User: What chemical problem does this site on the endoribonuclease YbeY pose for a minibinder?

Target: MNVLIANQQQRLVVDEERVAAVARQLLTEAGYTQGELSVAVVDDPTIHALNVRHLQHDYPTDVLSFTLLDSPPRIEGEVIVSAETAADNAVDYGWSADSELLLYVIHGVLHLVGYRDKTDDEISEMRAAEARALAAFGVALPSADEARS

Starting binder: SNLSLGEIILNFLKKLKKIAREEKRKSFYKEEFSEEDKEWVKELIKEDPFFQDFLKDLGEEEKEKVINVLAPIIARMLRRLLKHPGQKIKVEVT

Predicted starting complex, target first:
């Protein structure tokens, strides 16, 4: 399972080894042991422009996931996250920009492996999986995250 | 009436695969692809009517930023598609 990091911004210094390790662990736990994932780290204008209205809801997203092939145990995909959004939102939630960015990567990979977040039950399952993935890497969600919709 | 981003990318990848074979572009079969390969993809995005329709409401600076992000992603997808012929492909954006 190969994970590549494409850093296309200078707002944050990205811990590429940790991002790749988190993504690889999530993919492996979901039964994917073959293929390639790329994680692209970009700025806000780029991810917002990509997200405009293609998902048929009014909420902006800080993460996009592209599944090219899903044939277990093989997966091929791309995850796009915004470092600028992560840095800005991290202030609101009271934790590090690195932790917020890691959460976005986790969120994107969980989408690739089949998690969704349209219903209350799906949202609850997604947030539980995010917390477990963060905890496995020694990161605890901040208290203010309870306001995260 | 409008195609999703995933549908636009999937149709574009099929077009690129055909063009790459017709032009005998062997660089995409290698482990690494060049900046020239990325520029080739960027130029084809700019010529694709479905991508142009998707990007139509963006200013020129924003279009260029989006194309700069998409081109290497699409180039990697094309390489995977060319190295593994006969695999089913599906582009889903979430």
């Amino acid at each position: 399972m190969n994970v590549l990091i494409a850093n296309q911004q200078q707002r944050l210094v990205v811990d590429e080894e940790r991002v790749a390790a988190v993504a690889r662990q999530l993919l492996t736990e979901a039964g994917y042991t073959q293929g390639e994932l790329s994680v692209a780290v970009v700025d806000d204008p780029t991810i917002h422009a990509l997200n405009v209205r293609h998902l048929q809801h009014d909420y902006p997203t800080d993460v996009l996931s592209f599944t090219l092939l899903d044939s277990p145990p093989r997966i091929e995909g791309e995850v796009i996250v915004s470092a600028e959004t992560a840095a800005d939102n991290a202030v609101d939630y009271g934790w590090s920009a690195d932790s917020e960015l890691l959460l976005y990567v986790i969120h994107g990979v969980l989408h690739l492996v089949g998690y969704r977040d349209k219903t209350d039950d799906e949202i609850s399952e997604m947030r539980a999986a995010e917390a477990r993935a963060l905890a496995a890497f020694g990161v605890a969600l901040p208290s203010a995250d309870e306001a995260r919709s | 009436s409008n195609l999703s981003l995933g549908e636009i990318i999937l149709n574009f990848l099929k077009k690129l695969k055909k063009i790459a074979r017709e032009e005998k572009r062997k660089s995409f079969y290698k482990e690494e692809f060049s900046e020239e390969d990325k520029e080739w993809v960027k130029e084809l995005i700019k010529e694709d009517p479905f991508f142009q329709d998707f990007l139509k409401d963006l200013g020129e600076e924003e279009k260029e930023k989006v194309i700069n992000v998409l081109a290497p992603i699409i180039a990697r997808m094309l390489r995977r598609l060319l190295k593994h012929p006969g695999q089913k492909i599906k582009v889903e954006v979430t």

Reply: It mixes greasy side chains, acidic ones and a strand's exposed backbone, so a partner must cover the first while satisfying the polar groups around them. The starting binder approaches mainly with its first helix, fourth helix and terminal strand. All structures and outcomes here are computed, not measured.

User: The first trial puts tryptophan in place of the binder's Leu5, threonine for Asn68 and tyrosine for Arg79. Is that bad news for binding?

Reply: Neither good nor bad, by prediction, so the starting design remains the incumbent. Binder residue 5 trades the target's His54 and Phe66 for Leu50, and Thr68 makes no steady contact. Residue 79 loses its salt bridge to the target's Glu36, which appears dispensable.

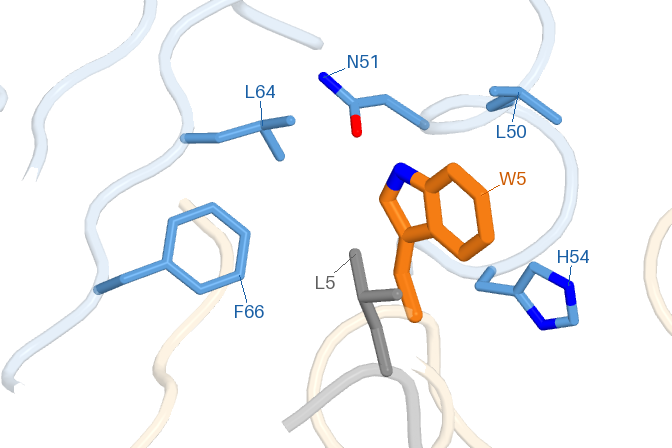
Tryptophan in place of binder Leu5 near target Leu50, His54 and Phe66, with the old side chain gray, the new orange and target residues blue. Only one of the repeated predictions is pictured each time, with dashes for its possible hydrogen bonds; the description keeps to bonds found in a majority of the models.

User: Does histidine in place of the binder's Arg80, with proline for Ile89, hurt or help?

Reply: Neither, the predictions say, and the incumbent stays. His80 still touches the target's Leu68 and Glu76 but gives up arginine's salt bridges to Glu36, Glu76 and Glu78, with surprisingly little effect. Pro89, like isoleucine, only grazes the target's Leu68.

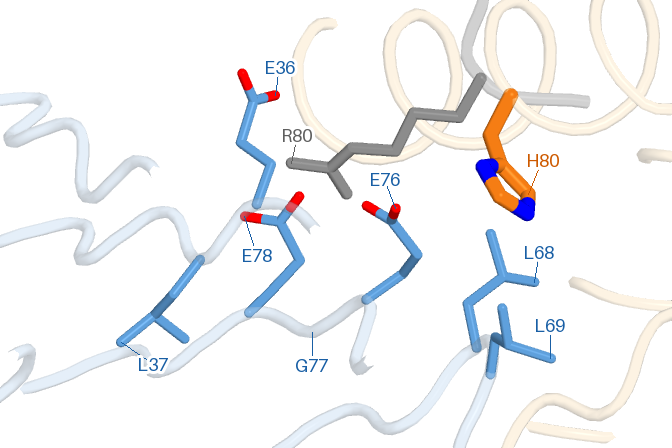
Histidine in place of binder Arg80, near target Glu36, Leu68, Glu76 and Glu78.

User: Would binding be better or worse with lysine in place of the binder's Ile73 and asparagine for Gln87?

Reply: Far worse, as modelled, so neither is kept. No dependable complex emerges. Binder Ile73 rests against the target's Glu78 and Ile80, whereas Gln87 is peripheral. Forcing a charge into that packed spot is the likelier cause, though the changes come together.

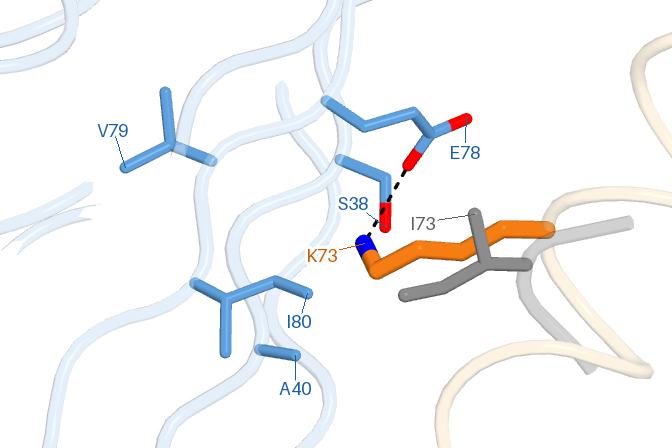
Lysine in place of binder Ile73, near target Glu78 and Ile80.

User: Can I order asparagine in place of the binder's Ser4, arginine for Asn68 and serine for Thr94 without losing binding?

Reply: Yes, predicted binding improves greatly, and this becomes the incumbent. The binder shifts. Its last residue, previously paired with the target's Ser65, now bonds to the backbone of Asp62 and Val63 and hydrogen-bonds to His107 and His111. Serine's smaller size may permit that fit. Binder Asn4 also reaches the target's Leu55, while Arg68 has no steady partner. No single change can take the credit.

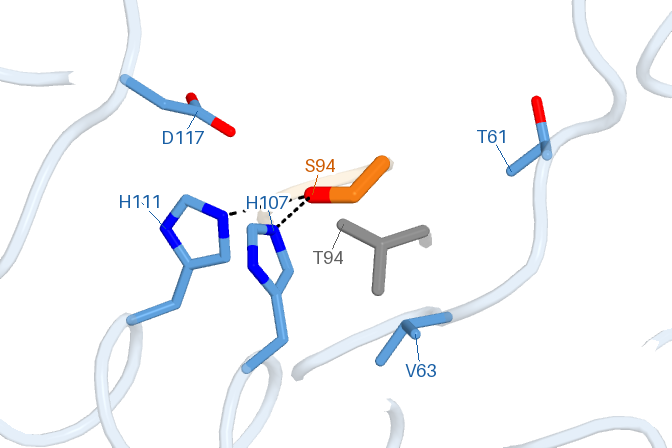
Serine in place of binder Thr94 near target Val63, His107 and His111, with the old binder laid onto the new pose.

User: Is glutamate in place of the binder's Lys30, with arginine for Lys65, bad news?

Reply: Yes, predicted binding falls sharply, and both are dropped. Binder residue 65 moves from the target's Asp44 to Pro45, and the shifted binder loses packing on Leu50 and Leu64. Residue 30 has no steady target contact with either charge, so the contacts leave the cause unclear.

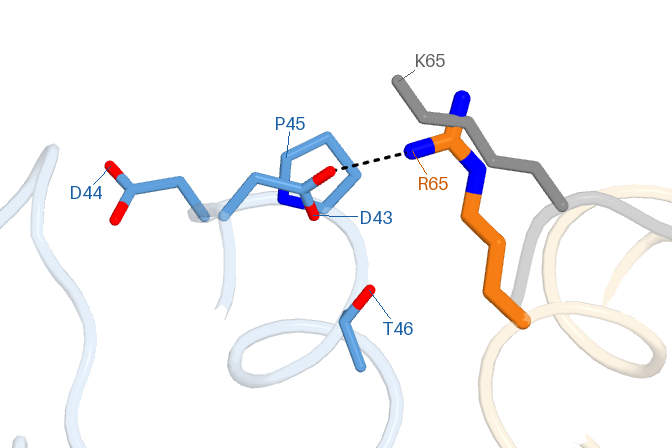
Arginine in place of binder Lys65, near target Asp44 and Pro45.

User: Does arginine in place of the binder's Lys65 hurt or help alongside alanine for Gly6 and valine for Leu10?

Reply: Neither, by prediction, so the incumbent holds. Binder Ala6 and Val10 settle against the target's Phe66, while Leu5 leaves Leu64. Arg65 merely brushes the target's Asp43, Asp44 and Thr46. Its tolerance here suggests that the previous loss involves Glu30.

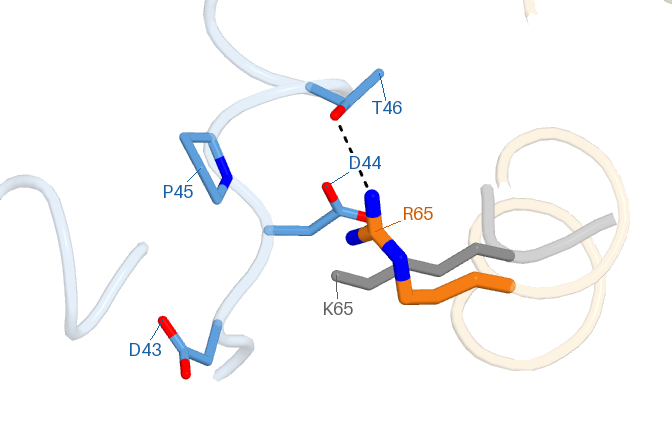
Arginine in place of binder Lys65, near target Asp43, Asp44 and Thr46.

User: Better or worse with serine in place of the binder's Asn4, lysine for Leu10 and isoleucine for Val93?

Reply: Far worse in the model, and none is kept. Ser4 lets go of the target's Leu55, and Lys10 loses a faint touch on Phe66. Binder residue 93 moves from the target's Thr61 and Leu64 to Leu55 and Phe66, and Ser94 pairs with Ser65. The strand slides back toward its starting alignment, plausibly undoing the earlier gain.

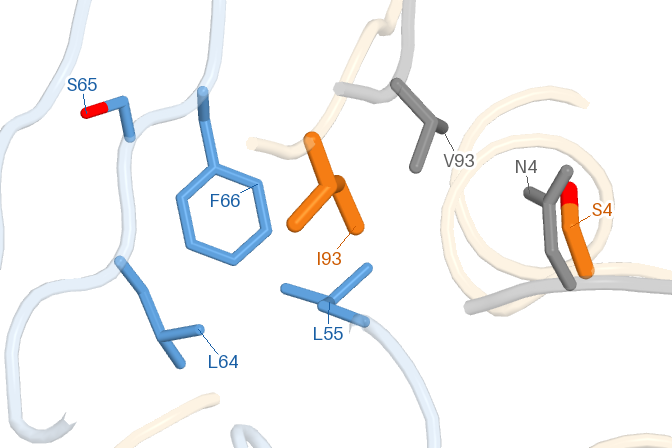
Isoleucine in place of binder Val93 and serine for Asn4 near target Leu55, Leu64 and Phe66, with the old binder laid onto the new pose.

User: Can I safely order just alanine in place of the binder's Gly6 and valine for Leu10?

Reply: Yes, predicted binding holds steady, though the incumbent stays. Val10 meets the target's Phe66, Ala6 hardly reaches it, and binder Leu5 again leaves the target's Leu64. These hydrophobic contacts may simply offset one another.

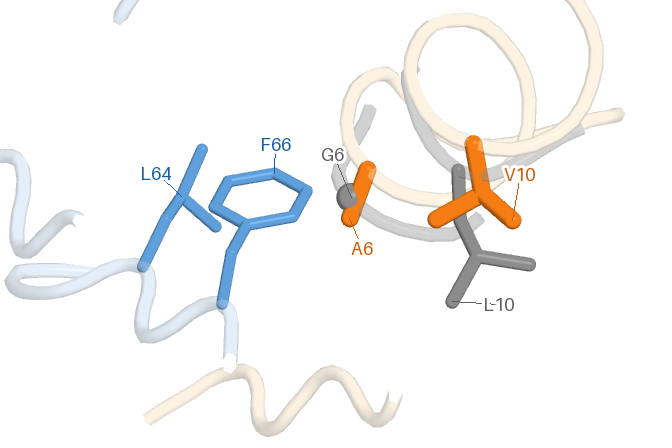
Alanine in place of binder Gly6 and valine for Leu10, near target Leu64 and Phe66.

User: Is threonine in place of the binder's Leu13, with histidine for Arg80, bad news?

Reply: Yes, a large predicted loss, so both are discarded. The binder sits differently, with His80 skimming the target's Leu69 and Arg74 instead of bridging to Glu36 and Glu78. Histidine is tolerated in the starting design, so Thr13 also deserves suspicion. Binder Leu13 scarcely touches the target's Phe66, but may support the binder's own fold.

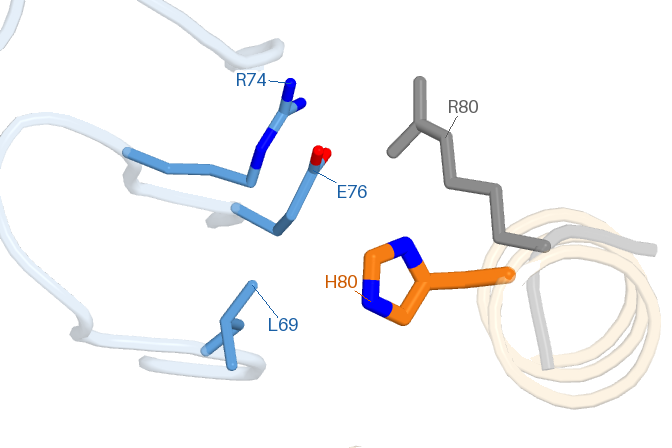
Histidine in place of binder Arg80 near target Leu69, Arg74 and Glu76, with the old binder laid onto the new pose.

User: Does tyrosine in place of the binder's Trp40, with arginine for Lys65 and lysine for Arg79, hurt or help?

Reply: Neither, as computed, leaving the incumbent unchanged. Arg65 exchanges packing on the target's Asp44 for a hydrogen bond to Thr46. Binder positions 40 and 79 lack steady target contacts before and after, which fits these conservative swaps mattering little.

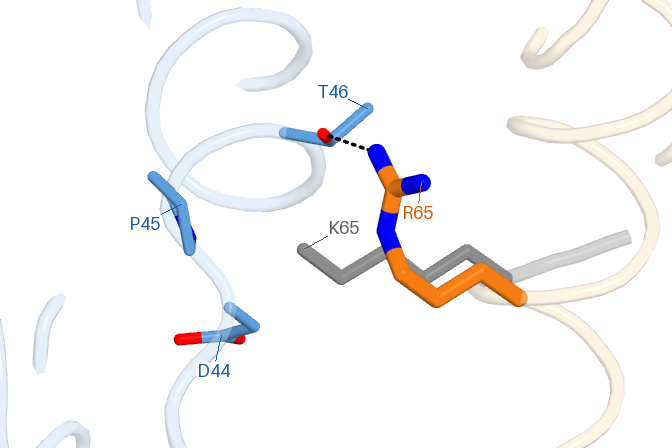
Arginine in place of binder Lys65, near target Asp44 and Thr46.

User: Better or worse with tyrosine in place of the binder's Leu10 and leucine for both Lys88 and Glu92?

Reply: Worse, by prediction, so none carries forward. Leu92 keeps the backbone bond to the target's Ser65 and the packing on His111, and adds Arg116. Leu88 gains the target's Leu68, while Tyr10 only grazes Phe66. The contacts don't explain the loss.

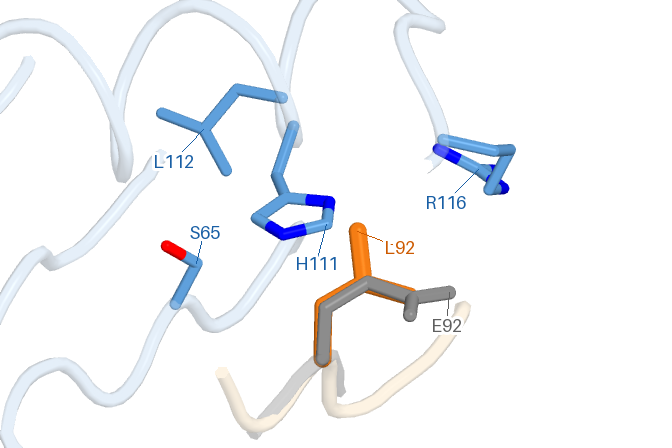
Leucine in place of binder Glu92, near target Ser65, His111 and Arg116.

User: Can I order tryptophan in place of the binder's Phe54, leucine for Pro72 and valine for Ile73 without worry?

Reply: No, predicted binding drops steeply, and the incumbent stands. Trp54 retains the target's Leu50 and His54 and adds a backbone bond to Arg53. The shorter Val73 gains the target's Phe66 but loses Gln8 and Ala40. Leu72 presses on that glutamine, whose hydrogen bond with binder Val69 disappears. Disturbing this corner may be the cost.

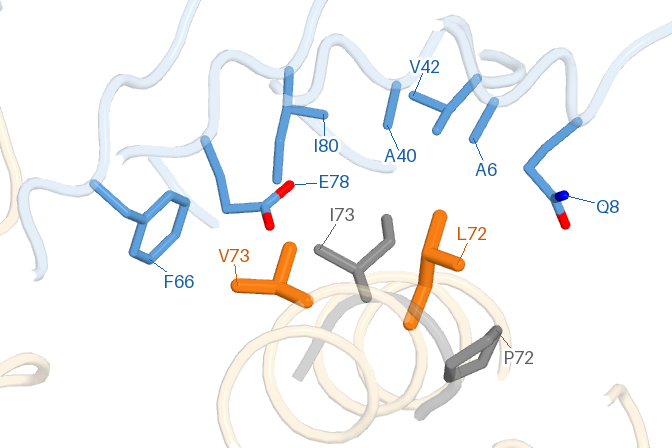
Valine in place of binder Ile73 and leucine for Pro72, near target Gln8, Ala40 and Ile80.

User: Is methionine in place of the binder's Val66, with tyrosine for Leu70, bad news?

Reply: No, good news: predicted binding improves, making this the incumbent. Both positions leave the target's Ile47, and Met66 also leaves Thr46 to lie against Asp44. Tyr70 packs on the target's Ile80 and Asp44 and hydrogen-bonds to the latter. A ring tipped with a hydroxyl seems suited to this boundary between greasy and acidic surface.

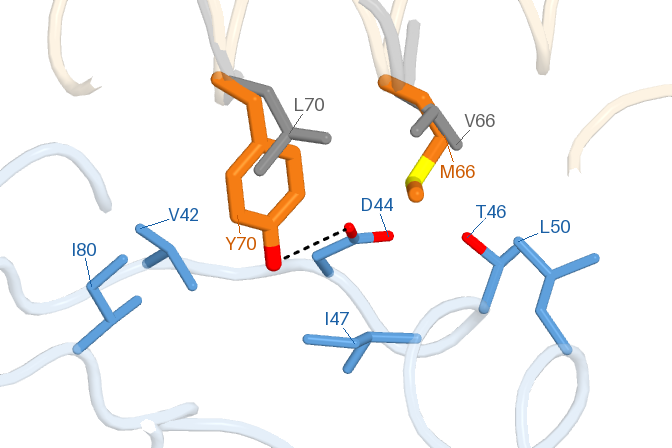
Methionine in place of binder Val66 and tyrosine for Leu70, near target Asp44, Ile47 and Ile80.

User: Does restoring valine in place of the binder's Met66 and asparagine for Arg68 hurt or help?

Reply: Neither, in the model, so the incumbent remains. Val66 returns from the target's Asp44 to Thr46, and binder residue 68 stays unengaged. This points to Tyr70 as the source of the preceding gain, and suggests Arg68 is unnecessary.

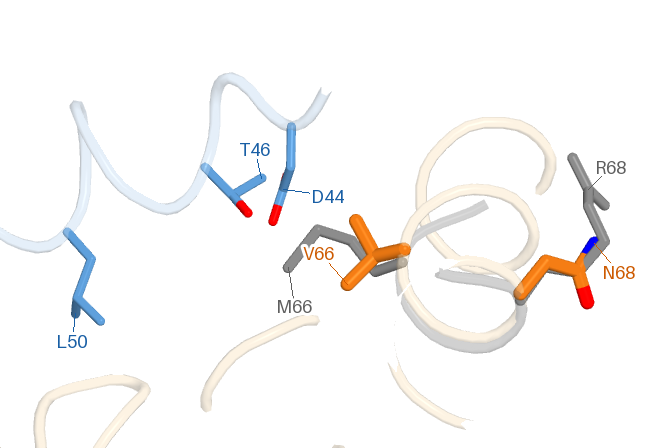
Valine in place of binder Met66 and asparagine for Arg68, with target Asp44, Thr46 and Leu50.

User: Better or worse with tyrosine in place of the binder's Leu13, alanine for Val69 and valine for Ile89?

Reply: Far worse, by prediction, and all are dropped. Ala69 keeps its backbone bond to the target's Gln8 but no longer reaches Val42, perhaps leaving a gap. Val89 still meets the target's Leu68. Tyr13 makes no steady contact, and since both replacements of Leu13 accompany large losses, it may share the blame.

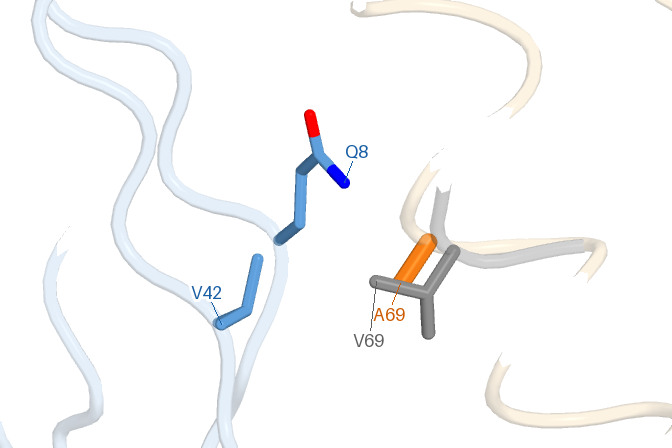
Alanine in place of binder Val69, near target Gln8 and Val42.

User: Which design comes out best, and what does this target want?

Reply: The incumbent carrying Asn4, Met66, Arg68, Tyr70 and Ser94, predicted to bind far better than the start.

Final binder: SNLNLGEIILNFLKKLKKIAREEKRKSFYKEEFSEEDKEWVKELIKEDPFFQDFLKDLGEEEKEKMIRVYAPIIARMLRRLLKHPGQKIKVEVS

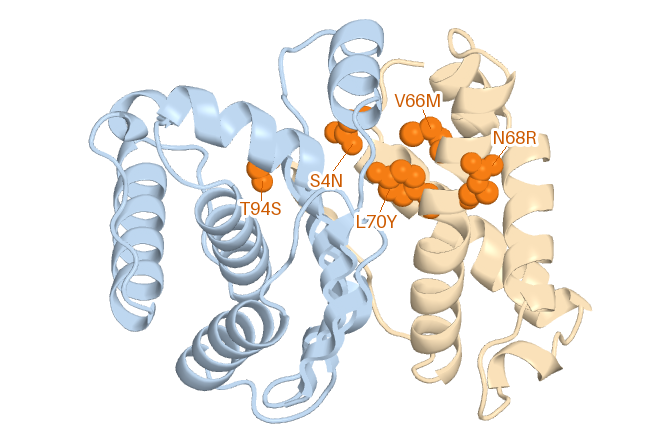
The whole final complex, with the target pale blue, the binder pale orange and side chains that differ from the start as orange spheres.

The predictions favor a binder strand paired with the target's backbone from Asp62 to Thr67, ending in a small polar residue, Ser94, beside the target's His107 and His111. They favor hydrophobic side chains on the fourth helix: Val69 against the target's Val42, Ile73 against Ala40 and Ile80, and Met77 against Phe66 and Leu68, with Tyr70 offering a hydroxyl to Asp44. Binder Leu5 and Ile9 cover the target's Leu64 and Phe66, and Asn4 meets Leu55. Arg76 and Arg80 complement the target's glutamates, though Arg80 is replaceable in the starting design.

Binder positions 65, 66, 68 and 79 appear more forgiving. With the caution that changes come in groups, the predictions argue against charging or shortening binder residue 73, shrinking Val69, replacing Leu13, reversing the charge at Lys30, or letting the terminal strand slip.